Designing an antibody against a Lactococcus sigma factor

The target is a sigma factor, or possibly one domain of it, from Lactococcus lactis subsp. cremoris. Sigma factors direct bacterial RNA polymerase to promoters.

Target sequence: MVNLKEYENKVNDYAIEITKYLISRGSQLIDAEDAVQDTLVKILSLDIFIEPDKLRAFMYRTSIRTYINSYNRSKHYQKIIANCKMKLATLRE

Starting antibody Fv: VH: EVKLEESGGGLVQPGGSMKLSCVASGFTLGFLFANWVRQSPEKGLDWVAEIMPKALGGVTHYAESVKGRFTISRDDSKNSVYLQMNNLRPEDTGIYYCTPDDFILEYWGQGTLVTVSA VL: DVVMTQTPLSLPVSLGDQASISCRSSQSLLGSDGYSYLHWFLQKPGQSPKLLIYKASERASGVPERFSGSGSGTDFTLKISRVEAEDLGVYFCSQNLFTPQTFGGGTKLEIK

Predicted complex (target, then binder):
């Protein structure tokens, strides 16, 4: 079992880091915050243990997935582009 | 056209070294997590290593069976990912695939065969 | 690591039969976005794996409607409503919610 306070500190630090990253790649602030918040809820539910050395990668991957899935829904109300190949990469250009 | 092409495999003796390459076309690999996955008759599909985008710190993770012997790296200017394999063992034998993150799930390259045999 | 357990290991069928393959994960694969990050692949002899179903139930481009995926969380099923000769091969489930990405042991769909 990891030190809970140290773990929470890392989670908070990474949440800030990821929010800034998404904004730097073209996300609007509220969309970036929503994506990161959804990730925080998942981690802090206590049903998922992520080894500390894998936490950063997990939080980035999960937040980017949430952002991309949310972005696609807002652009395509009646279609599901389920495999959103390169959408995040395309948005950065 | 989206394409992944693995190369650099071949026959090598135990204790030897080899470097695998994966070149992507039709998308920018530098924005994605990238993985090496291998396939053998004995173990099936077996994850080897991952690397995060450099913009996200370029953090790497390795399967315990290869830690200390293999190094994953990326060169975004060449849209490529690499796997340096040292101190190779017979159990490393397999077909090695480069598998990017979620956004390219439907695209697997042909793989590159690595055979470690005396 | 997330353990992926596929059953059966071998599934003999006659052409036109329905086939059903099970995949179970040791942890929930339900992401914070509401999708389960469980994917199905078919590998024919001498070929690379090909994506059939992603995120538990979404058919990949060009995959016939006779393939369907279902399930959420830890229990997943791939169904083929009428097996054709081109469907023969080895089916794998995989998860990529957690690092490391992990794979089921495979199910060989073969003619009786």
């Amino acid at each position: 079992m990891v030190n809970l306070k140290e773990y929470e500190n890392k989670v908070n630090d990474y949440a800030i880091e990821i929010t800034k990253y998404l904004i730097s790649r073209g996300s609007q602030l509220i969309d970036a915050e929503d994506a990161v918040q959804d990730t925080l809820v998942k981690i802090l539910s206590l049903d998922i243990f992520i080894e500390p050395d894998k936490l950063r990668a997990f939080m980035y991957r999960t937040s980017i997935r949430t952002y991309i899935n949310s972005y696609n829904r807002s652009k395509h109300y009646q279609k599901i582009i389920a495999n959103c190949k390169m959408k995040l990469a395309t948005l950065r250009e | 056209e989206v394409k992944l092409e693995e190369s650099g495999g071949g026959l090598v003796q135990p204790g030897g070294s080899m470097k695998l390459s994966c070149v992507a076309s039709g998308f920018t690999l530098g924005f994605l997590f990238a993985n090496w996955v291998r396939q053998s008759p004995e173990k099936g599909l077996d994850w080897v290593a991952e690397i995060m985008p450099k913009a996200l710190g370029g953090v790497t993770h390795y399967a315990e069976s290869v830690k200390g012997r293999f190094t994953i790296s990326r060169d975004d200017s060449k849209n490529s990912v690499y796997l340096q394999m040292n101190n190779l063992r017979p159990e490393d034998t397999g077909i090695y695939y480069c598998t990017p993150d979620d956004f390219i799930l439907e695209y697997w390259g042909q793989g590159t065969l690595v055979t470690v045999s005396a | 690591d997330v353990v992926m357990t596929q059953t059966p290991l071998s599934l003999p069928v006659s052409l036109g039969d329905q086939a059903s393959i099970s995949c179970r994960s040791s942890q929930s694969l339900l992401g914070s976005d509401g999708y389960s990050y469980l994917h199905w692949f078919l590998q024919k002899p001498g070929q690379s794996p090909k994506l059939l179903i992603y995120k538990a139930s979404e058919r990949a481009s060009g995959v016939p409607e006779r393939f369907s995926g279902s399930g959420s969380g830890t229990d997943f099923t791939l169904k083929i409503s009428r097996v054709e000769a081109e469907d023969l091969g080895v089916y794998f489930c995989s998860q990529n919610l957690f690092t490391p990405q992990t794979f089921g042991g495979g199910t060989k769909l073969e003619i009786k």

The site is mostly helical. It mixes basic residues (K42, K54, R61, R65) with hydrophobic surface (A57, F58, Y60, I68) and small polar groups (T66, N69, S70). Target residues carry no prefix, while H: and L: mark the binder's heavy and light chains, each numbered sequentially. All structures and binding effects here are computed, not measured. Each round edits the running best, which is initially the starting antibody.

Round 1. Do H:Y107N and L:S32K strengthen or weaken the complex? Prediction: They weaken it. H:Y107 has no steady target contact, while L:S32, in CDR-L1, rests against D38 and hydrogen-bonds to T66. The variant cannot be placed reliably on the target. Lysine may be too long for this spot, but either edit could be responsible.

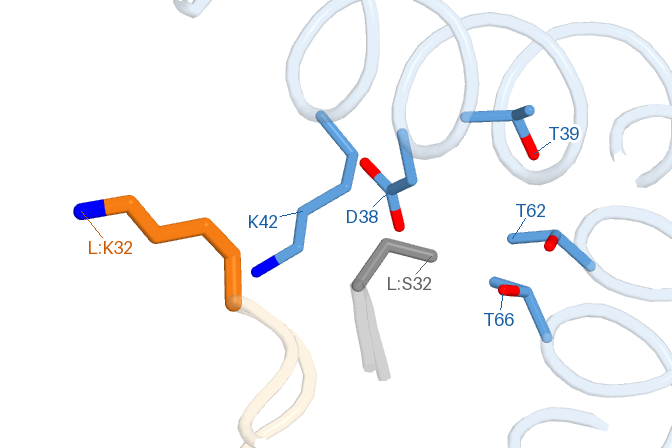
L:S32K overlaid on the earlier pose near D38, K42 and T66, with the old side chain gray, the new one orange and target residues blue. Only one of the repeated predictions is pictured each time, with dashes for its possible hydrogen bonds; a bond that most other predictions lack is treated as absent in the text.

Round 2. Does H:F33G affect how the antibody binds? Prediction: It seems to; binding weakens. The CDR-H1 phenylalanine lies against A57 and R61. No dependable arrangement emerges with glycine, which probably leaves a gap where the ring sits.

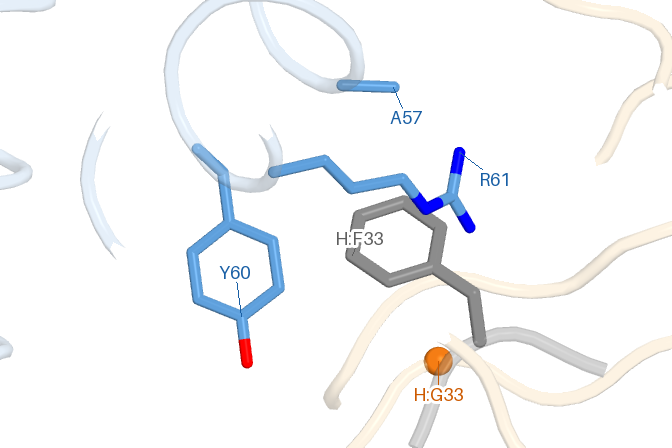
H:F33G beside target A57, Y60 and R61.

Round 3. Say H:E50W goes into the binder: gain, loss or no real change? Prediction: Loss. H:E50, in CDR-H2, forms a salt bridge with R61. The variant's position is uncertain, but a bulky, neutral tryptophan cannot reproduce that charge pairing, which likely accounts for the loss.

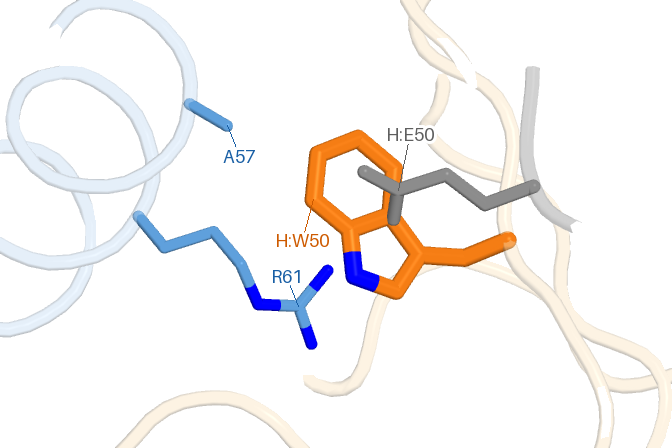
H:E50W beside target A57 and R61.

Round 4. Do L:G31L and L:S32A improve or worsen binding? Prediction: They improve it, and both carry forward. Where glycine makes no steady contact, L:L31 reaches K42, T62 and R65. L:A32 stays against D38 but gives up the hydrogen bond to T66. The binder also shifts: among other changes, L:Q27 meets I48 and the L:S28 backbone bonds to K42, while hydrogen bonds to R73 and K54 disappear. Added nonpolar packing plausibly outweighs these losses, though neither edit is tested alone.

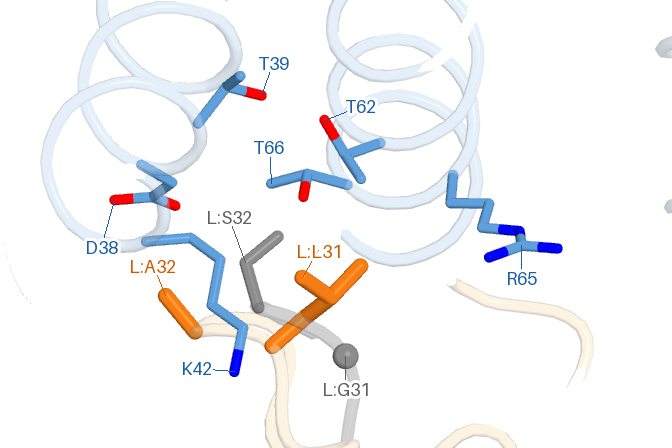
L:G31L and L:S32A among target D38, K42, T62, R65 and T66.

Round 5. What is the verdict on L:L31F with L:Y37N? Prediction: Unfavourable; binding drops sharply. L:L31 fits against K42, T62 and R65, while L:Y37 lies along R65 and hydrogen-bonds to N69. Phenylalanine may crowd the first site, or asparagine may fall short of the second, but there is no trustworthy structure to decide between them.

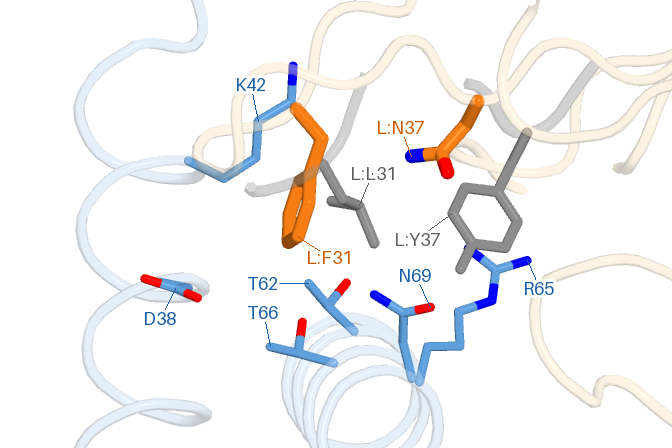
L:L31F and L:Y37N near target K42, T62, R65 and N69.

Round 6. Is L:K55L with L:F98W a gain, a loss or neutral? Prediction: A large loss. L:K55 only grazes N69, whereas L:F98, in CDR-L3, nestles against L46 and F58. The new contacts are unclear. Tryptophan could be too large for that hydrophobic patch, and leucine offers N69 no polar partner.

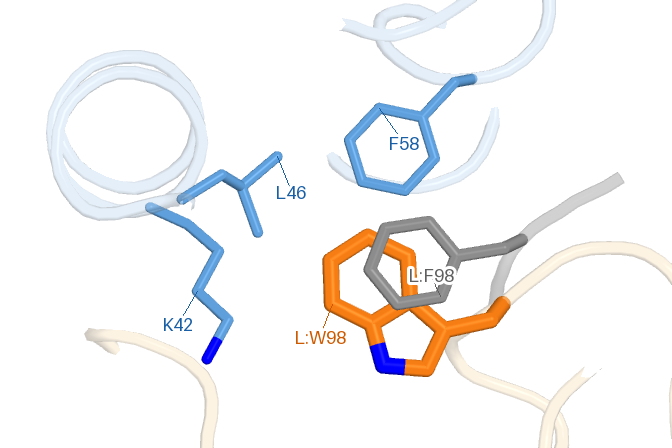
L:F98W near target K42, L46 and F58.

Round 7. Do H:F103R and L:Y37L strengthen or weaken the complex? Prediction: They weaken it greatly. H:F103, in CDR-H3, touches I68, C84 and L88, nonpolar neighbours that probably suit arginine poorly. Leucine, meanwhile, cannot make the hydrogen bond from L:Y37 to N69. The variant has no clear placement, and either change may contribute.

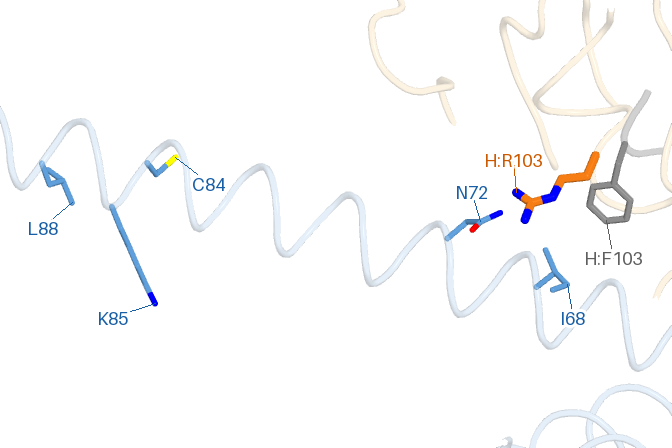
H:F103R near target I68, C84 and L88.

Round 8. Do H:F33T and H:I104V affect binding? Prediction: They seem to; binding weakens markedly. H:F33 covers A57 and R61, while H:I104 merely brushes K85. The resulting complex is poorly defined. Given round 2, the missing ring is the likelier cause.

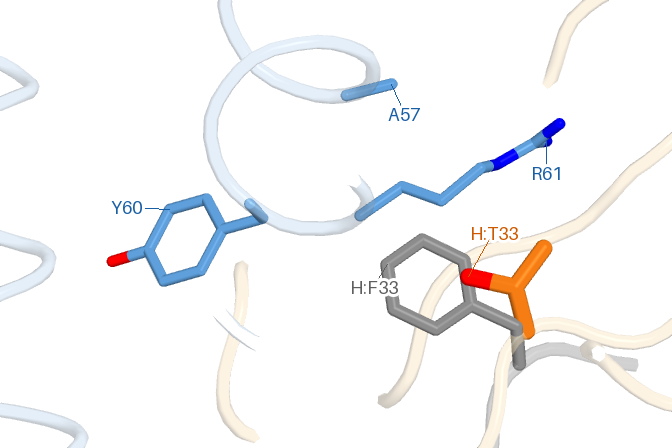
H:F33T beside target A57, Y60 and R61.

Round 9. Say L:S28W is introduced: gain, loss or no real change? Prediction: Loss. Both serine and tryptophan hydrogen-bond to K42 through the CDR-L1 backbone, and the large ring adds no contact. The contacts do not explain the decline.

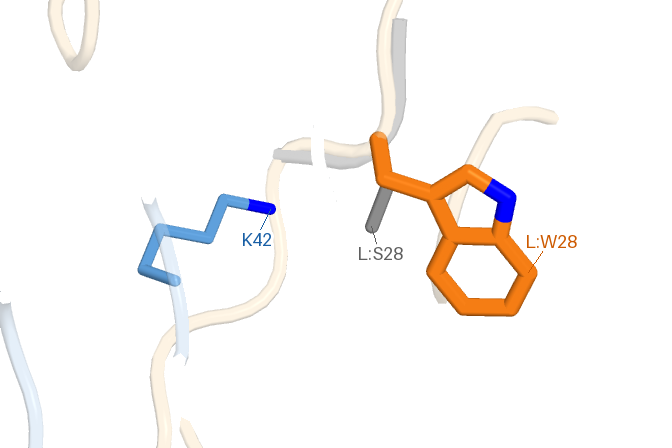
L:S28W beside target K42.

Round 10. Do H:G26D and L:Y37F improve or worsen binding? Prediction: They worsen it considerably. H:G26 has no lasting target contact, and L:Y37F removes just the hydroxyl, the likely partner of N69. No reliable pose results. That hydrogen bond may matter, although replacing glycine could also strain CDR-H1.

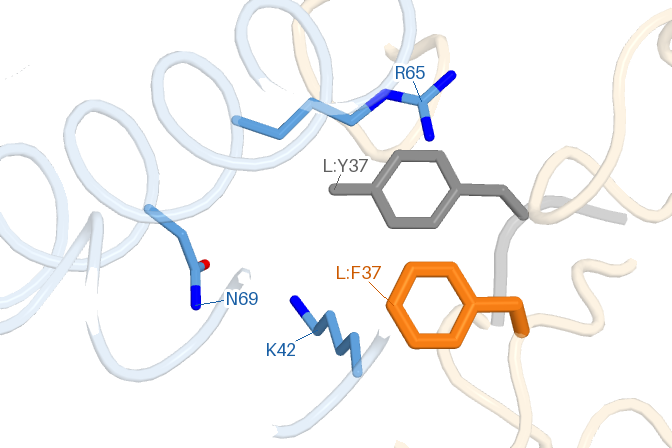
L:Y37F near target K42, R65 and N69.

Round 11. What is the verdict on L:S28G with L:L97V? Prediction: Unfavourable; binding falls steeply. The L:S28 backbone bonds to K42, and L:L97, in CDR-L3, leans on F58. How the variant sits is unresolved. Glycine may loosen CDR-L1, or the shorter valine may fail to reach F58.

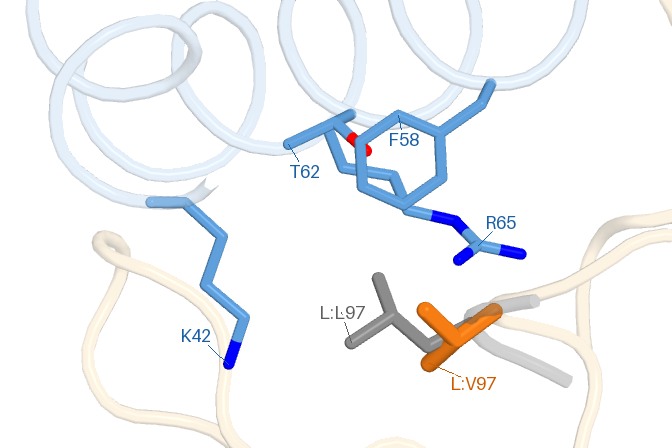
L:L97V near target F58, T62 and R65.

Round 12. Is H:L56A a gain, a loss or neutral? Prediction: Neutral, so the running best keeps leucine. Alanine at this CDR-H2 position retains the backbone hydrogen bond to R56 and the contact with Y60 but no longer reaches Y21. Elsewhere, H:F31 picks up R25. The Y21 contact appears dispensable, or else compensated.

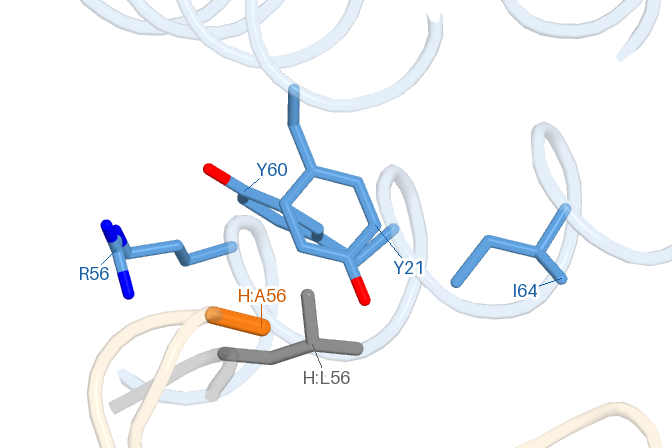
H:L56A among target Y21, R56 and Y60.

Round 13. Do L:Y54L and L:T99S strengthen or weaken the complex? Prediction: They weaken it severely. Framework residue L:Y54 makes no steady target contact, while L:T99 rests on K54 and hydrogen-bonds to R61. Serine keeps a hydroxyl, yet the variant finds no convincing fit. Threonine's methyl group or indirect support from the tyrosine may matter.

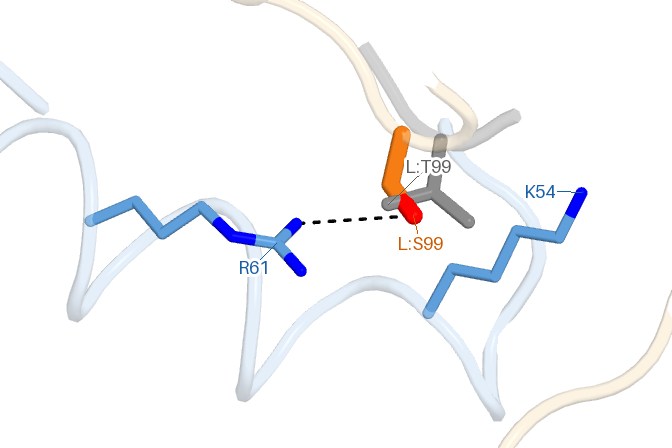
L:T99S beside target K54 and R61.

Round 14. Do H:F33V and L:L29Q affect binding? Prediction: They seem to; binding is much weaker. Valine replaces the ring against A57 and R61, and glutamine replaces a leucine that hardly reaches K42. The new interface is uncertain. A small hydrophobic residue may not substitute for H:F33, though L:L29Q could also disturb its own loop.

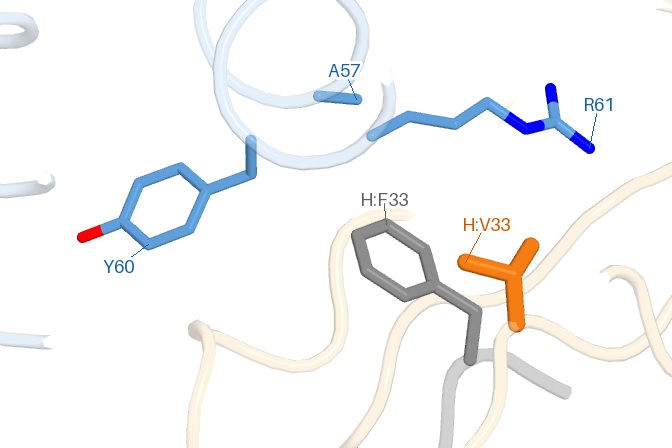
H:F33V beside target A57, Y60 and R61.

Round 15. Say L:D33Q is built in: gain, loss or no real change? Prediction: Gain, and the edit joins the running best. The CDR-L1 aspartate touches T66 and N69, hydrogen-bonding to the latter. Glutamine lies against N69 and S70 and bonds to both the backbone and side chain of S70. Its extra length and its amide, which can donate as well as accept hydrogen bonds, probably suit this polar stretch.

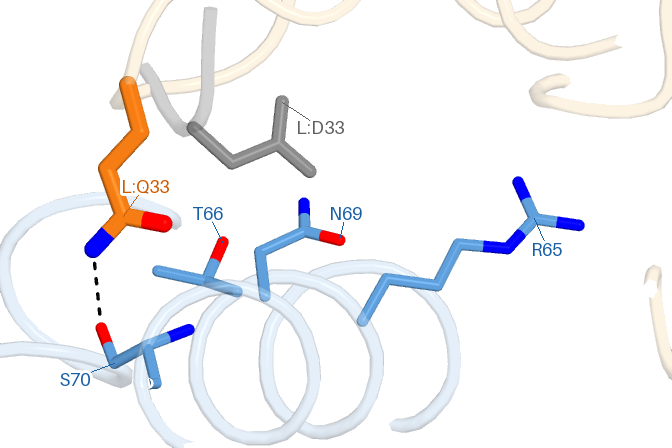
L:D33Q near target T66, N69 and S70.

Round 16. Do H:E50D and L:K55R improve or worsen binding? Prediction: They worsen it. H:D50 still pairs with R61, and L:R55 still hydrogen-bonds to N69. However, H:F33 loses A57, and L:Q33 trades packing against S70 for R73. Keeping the charges while changing side-chain lengths may pull neighbouring contacts out of place.

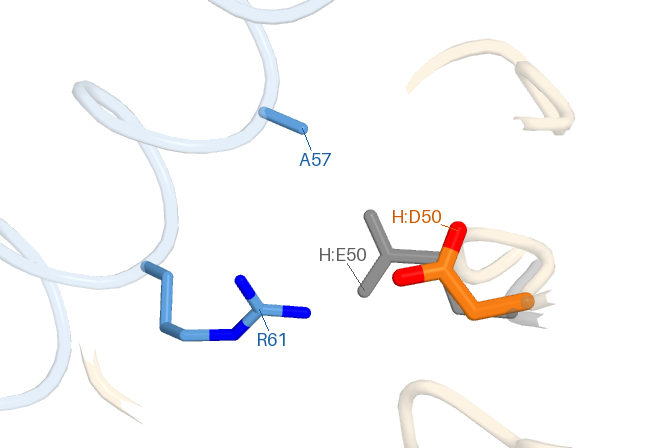
H:E50D beside target A57 and R61.

Round 17. What is the verdict on H:F103Y with L:L97Y? Prediction: Favourable; binding rises, and both edits are kept. By now H:F103 has no steady target contact, whereas H:Y103 settles against R61, I64 and I68. L:Y97 meets F58, as leucine does. Gains elsewhere include H:I104 against I68, while losses include the salt bridge from H:D101 to R61 and the bond from L:S28 to K42. Broader coverage of the helix may explain the improvement, but the credit belongs to the pair.

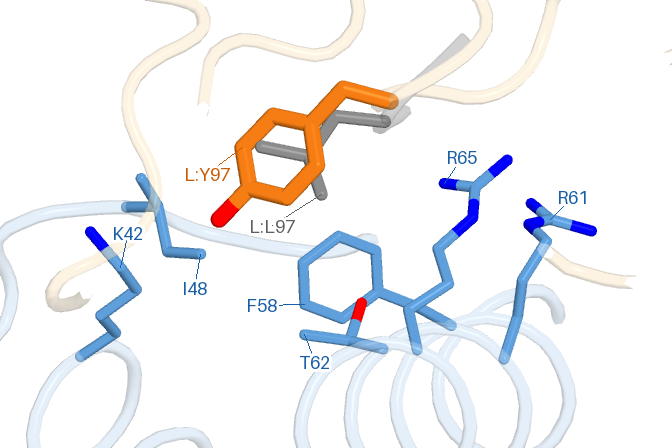
L:L97Y near target F58, R61, T62 and R65.

Round 18. Is H:L56S with H:Y103K a gain, a loss or neutral? Prediction: A large loss. H:S56 keeps Y60 but loses Y21 and the backbone bond to R56. H:K103 holds none of tyrosine's contacts, and H:I104 leaves I68. Salt bridges from H:D101 to R61 and H:D102 to R65 form but apparently cannot compensate. Since H:L56A is tolerated, lysine near the target's arginines is the stronger suspect, though serine may share the blame.

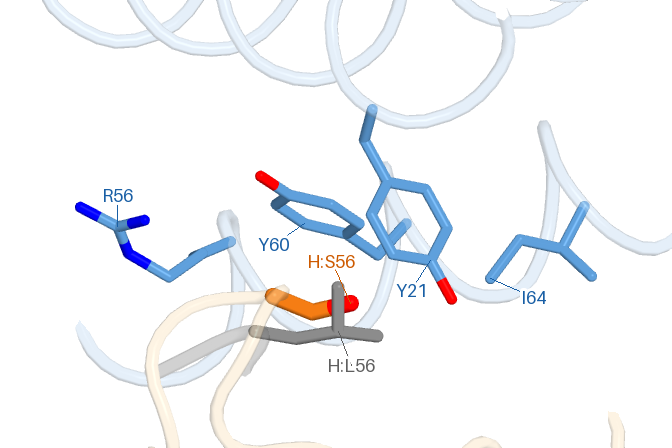
H:L56S among target Y21, R56 and Y60.

The best design overall comes from round 17 and carries H:F103Y, L:G31L, L:S32A, L:D33Q and L:L97Y. It is predicted to bind far better than the starting antibody, with moderate confidence in the modelled interface.

Final sequences: VH: EVKLEESGGGLVQPGGSMKLSCVASGFTLGFLFANWVRQSPEKGLDWVAEIMPKALGGVTHYAESVKGRFTISRDDSKNSVYLQMNNLRPEDTGIYYCTPDDYILEYWGQGTLVTVSA VL: DVVMTQTPLSLPVSLGDQASISCRSSQSLLLAQGYSYLHWFLQKPGQSPKLLIYKASERASGVPERFSGSGSGTDFTLKISRVEAEDLGVYFCSQNYFTPQTFGGGTKLEIK

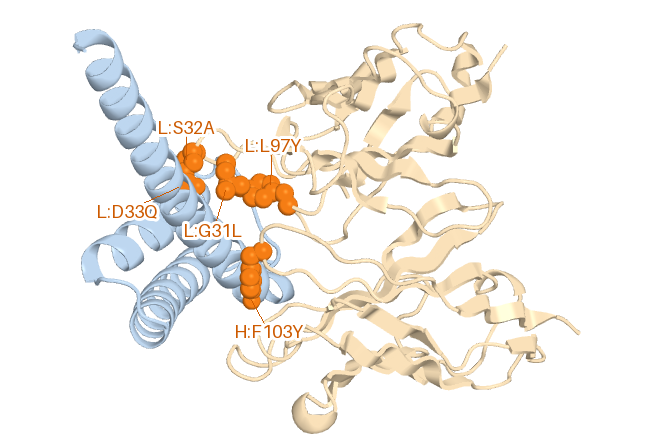
The final complex, with the target pale blue, the binder pale orange and side chains that differ from the start as orange spheres.

The predictions favour a binder that meets R61 and R65 with both acidic and aromatic side chains. Around R61, that means glutamate at H:50, phenylalanine at H:33, threonine at L:99 and a tyrosine at H:103 that extends over I64 and I68. At R65, H:D101 supplies the charge, and L:Y37 supplies a ring while also bonding to N69. The favoured design covers F58 with L:Y97 and L:F98, keeps a small residue at L:32 beside D38, and reaches S70 with glutamine at L:33. L:L31 is retained but has no steady contact in the final model.

Single edits support the choices at H:33, H:50 and L:33, while the rest depend on paired edits or modelled contacts. The predictions argue against shrinking H:F33, replacing H:E50 or L:Y37, putting tryptophan at L:28, or placing a positive charge at H:103 or L:32 against this already basic surface.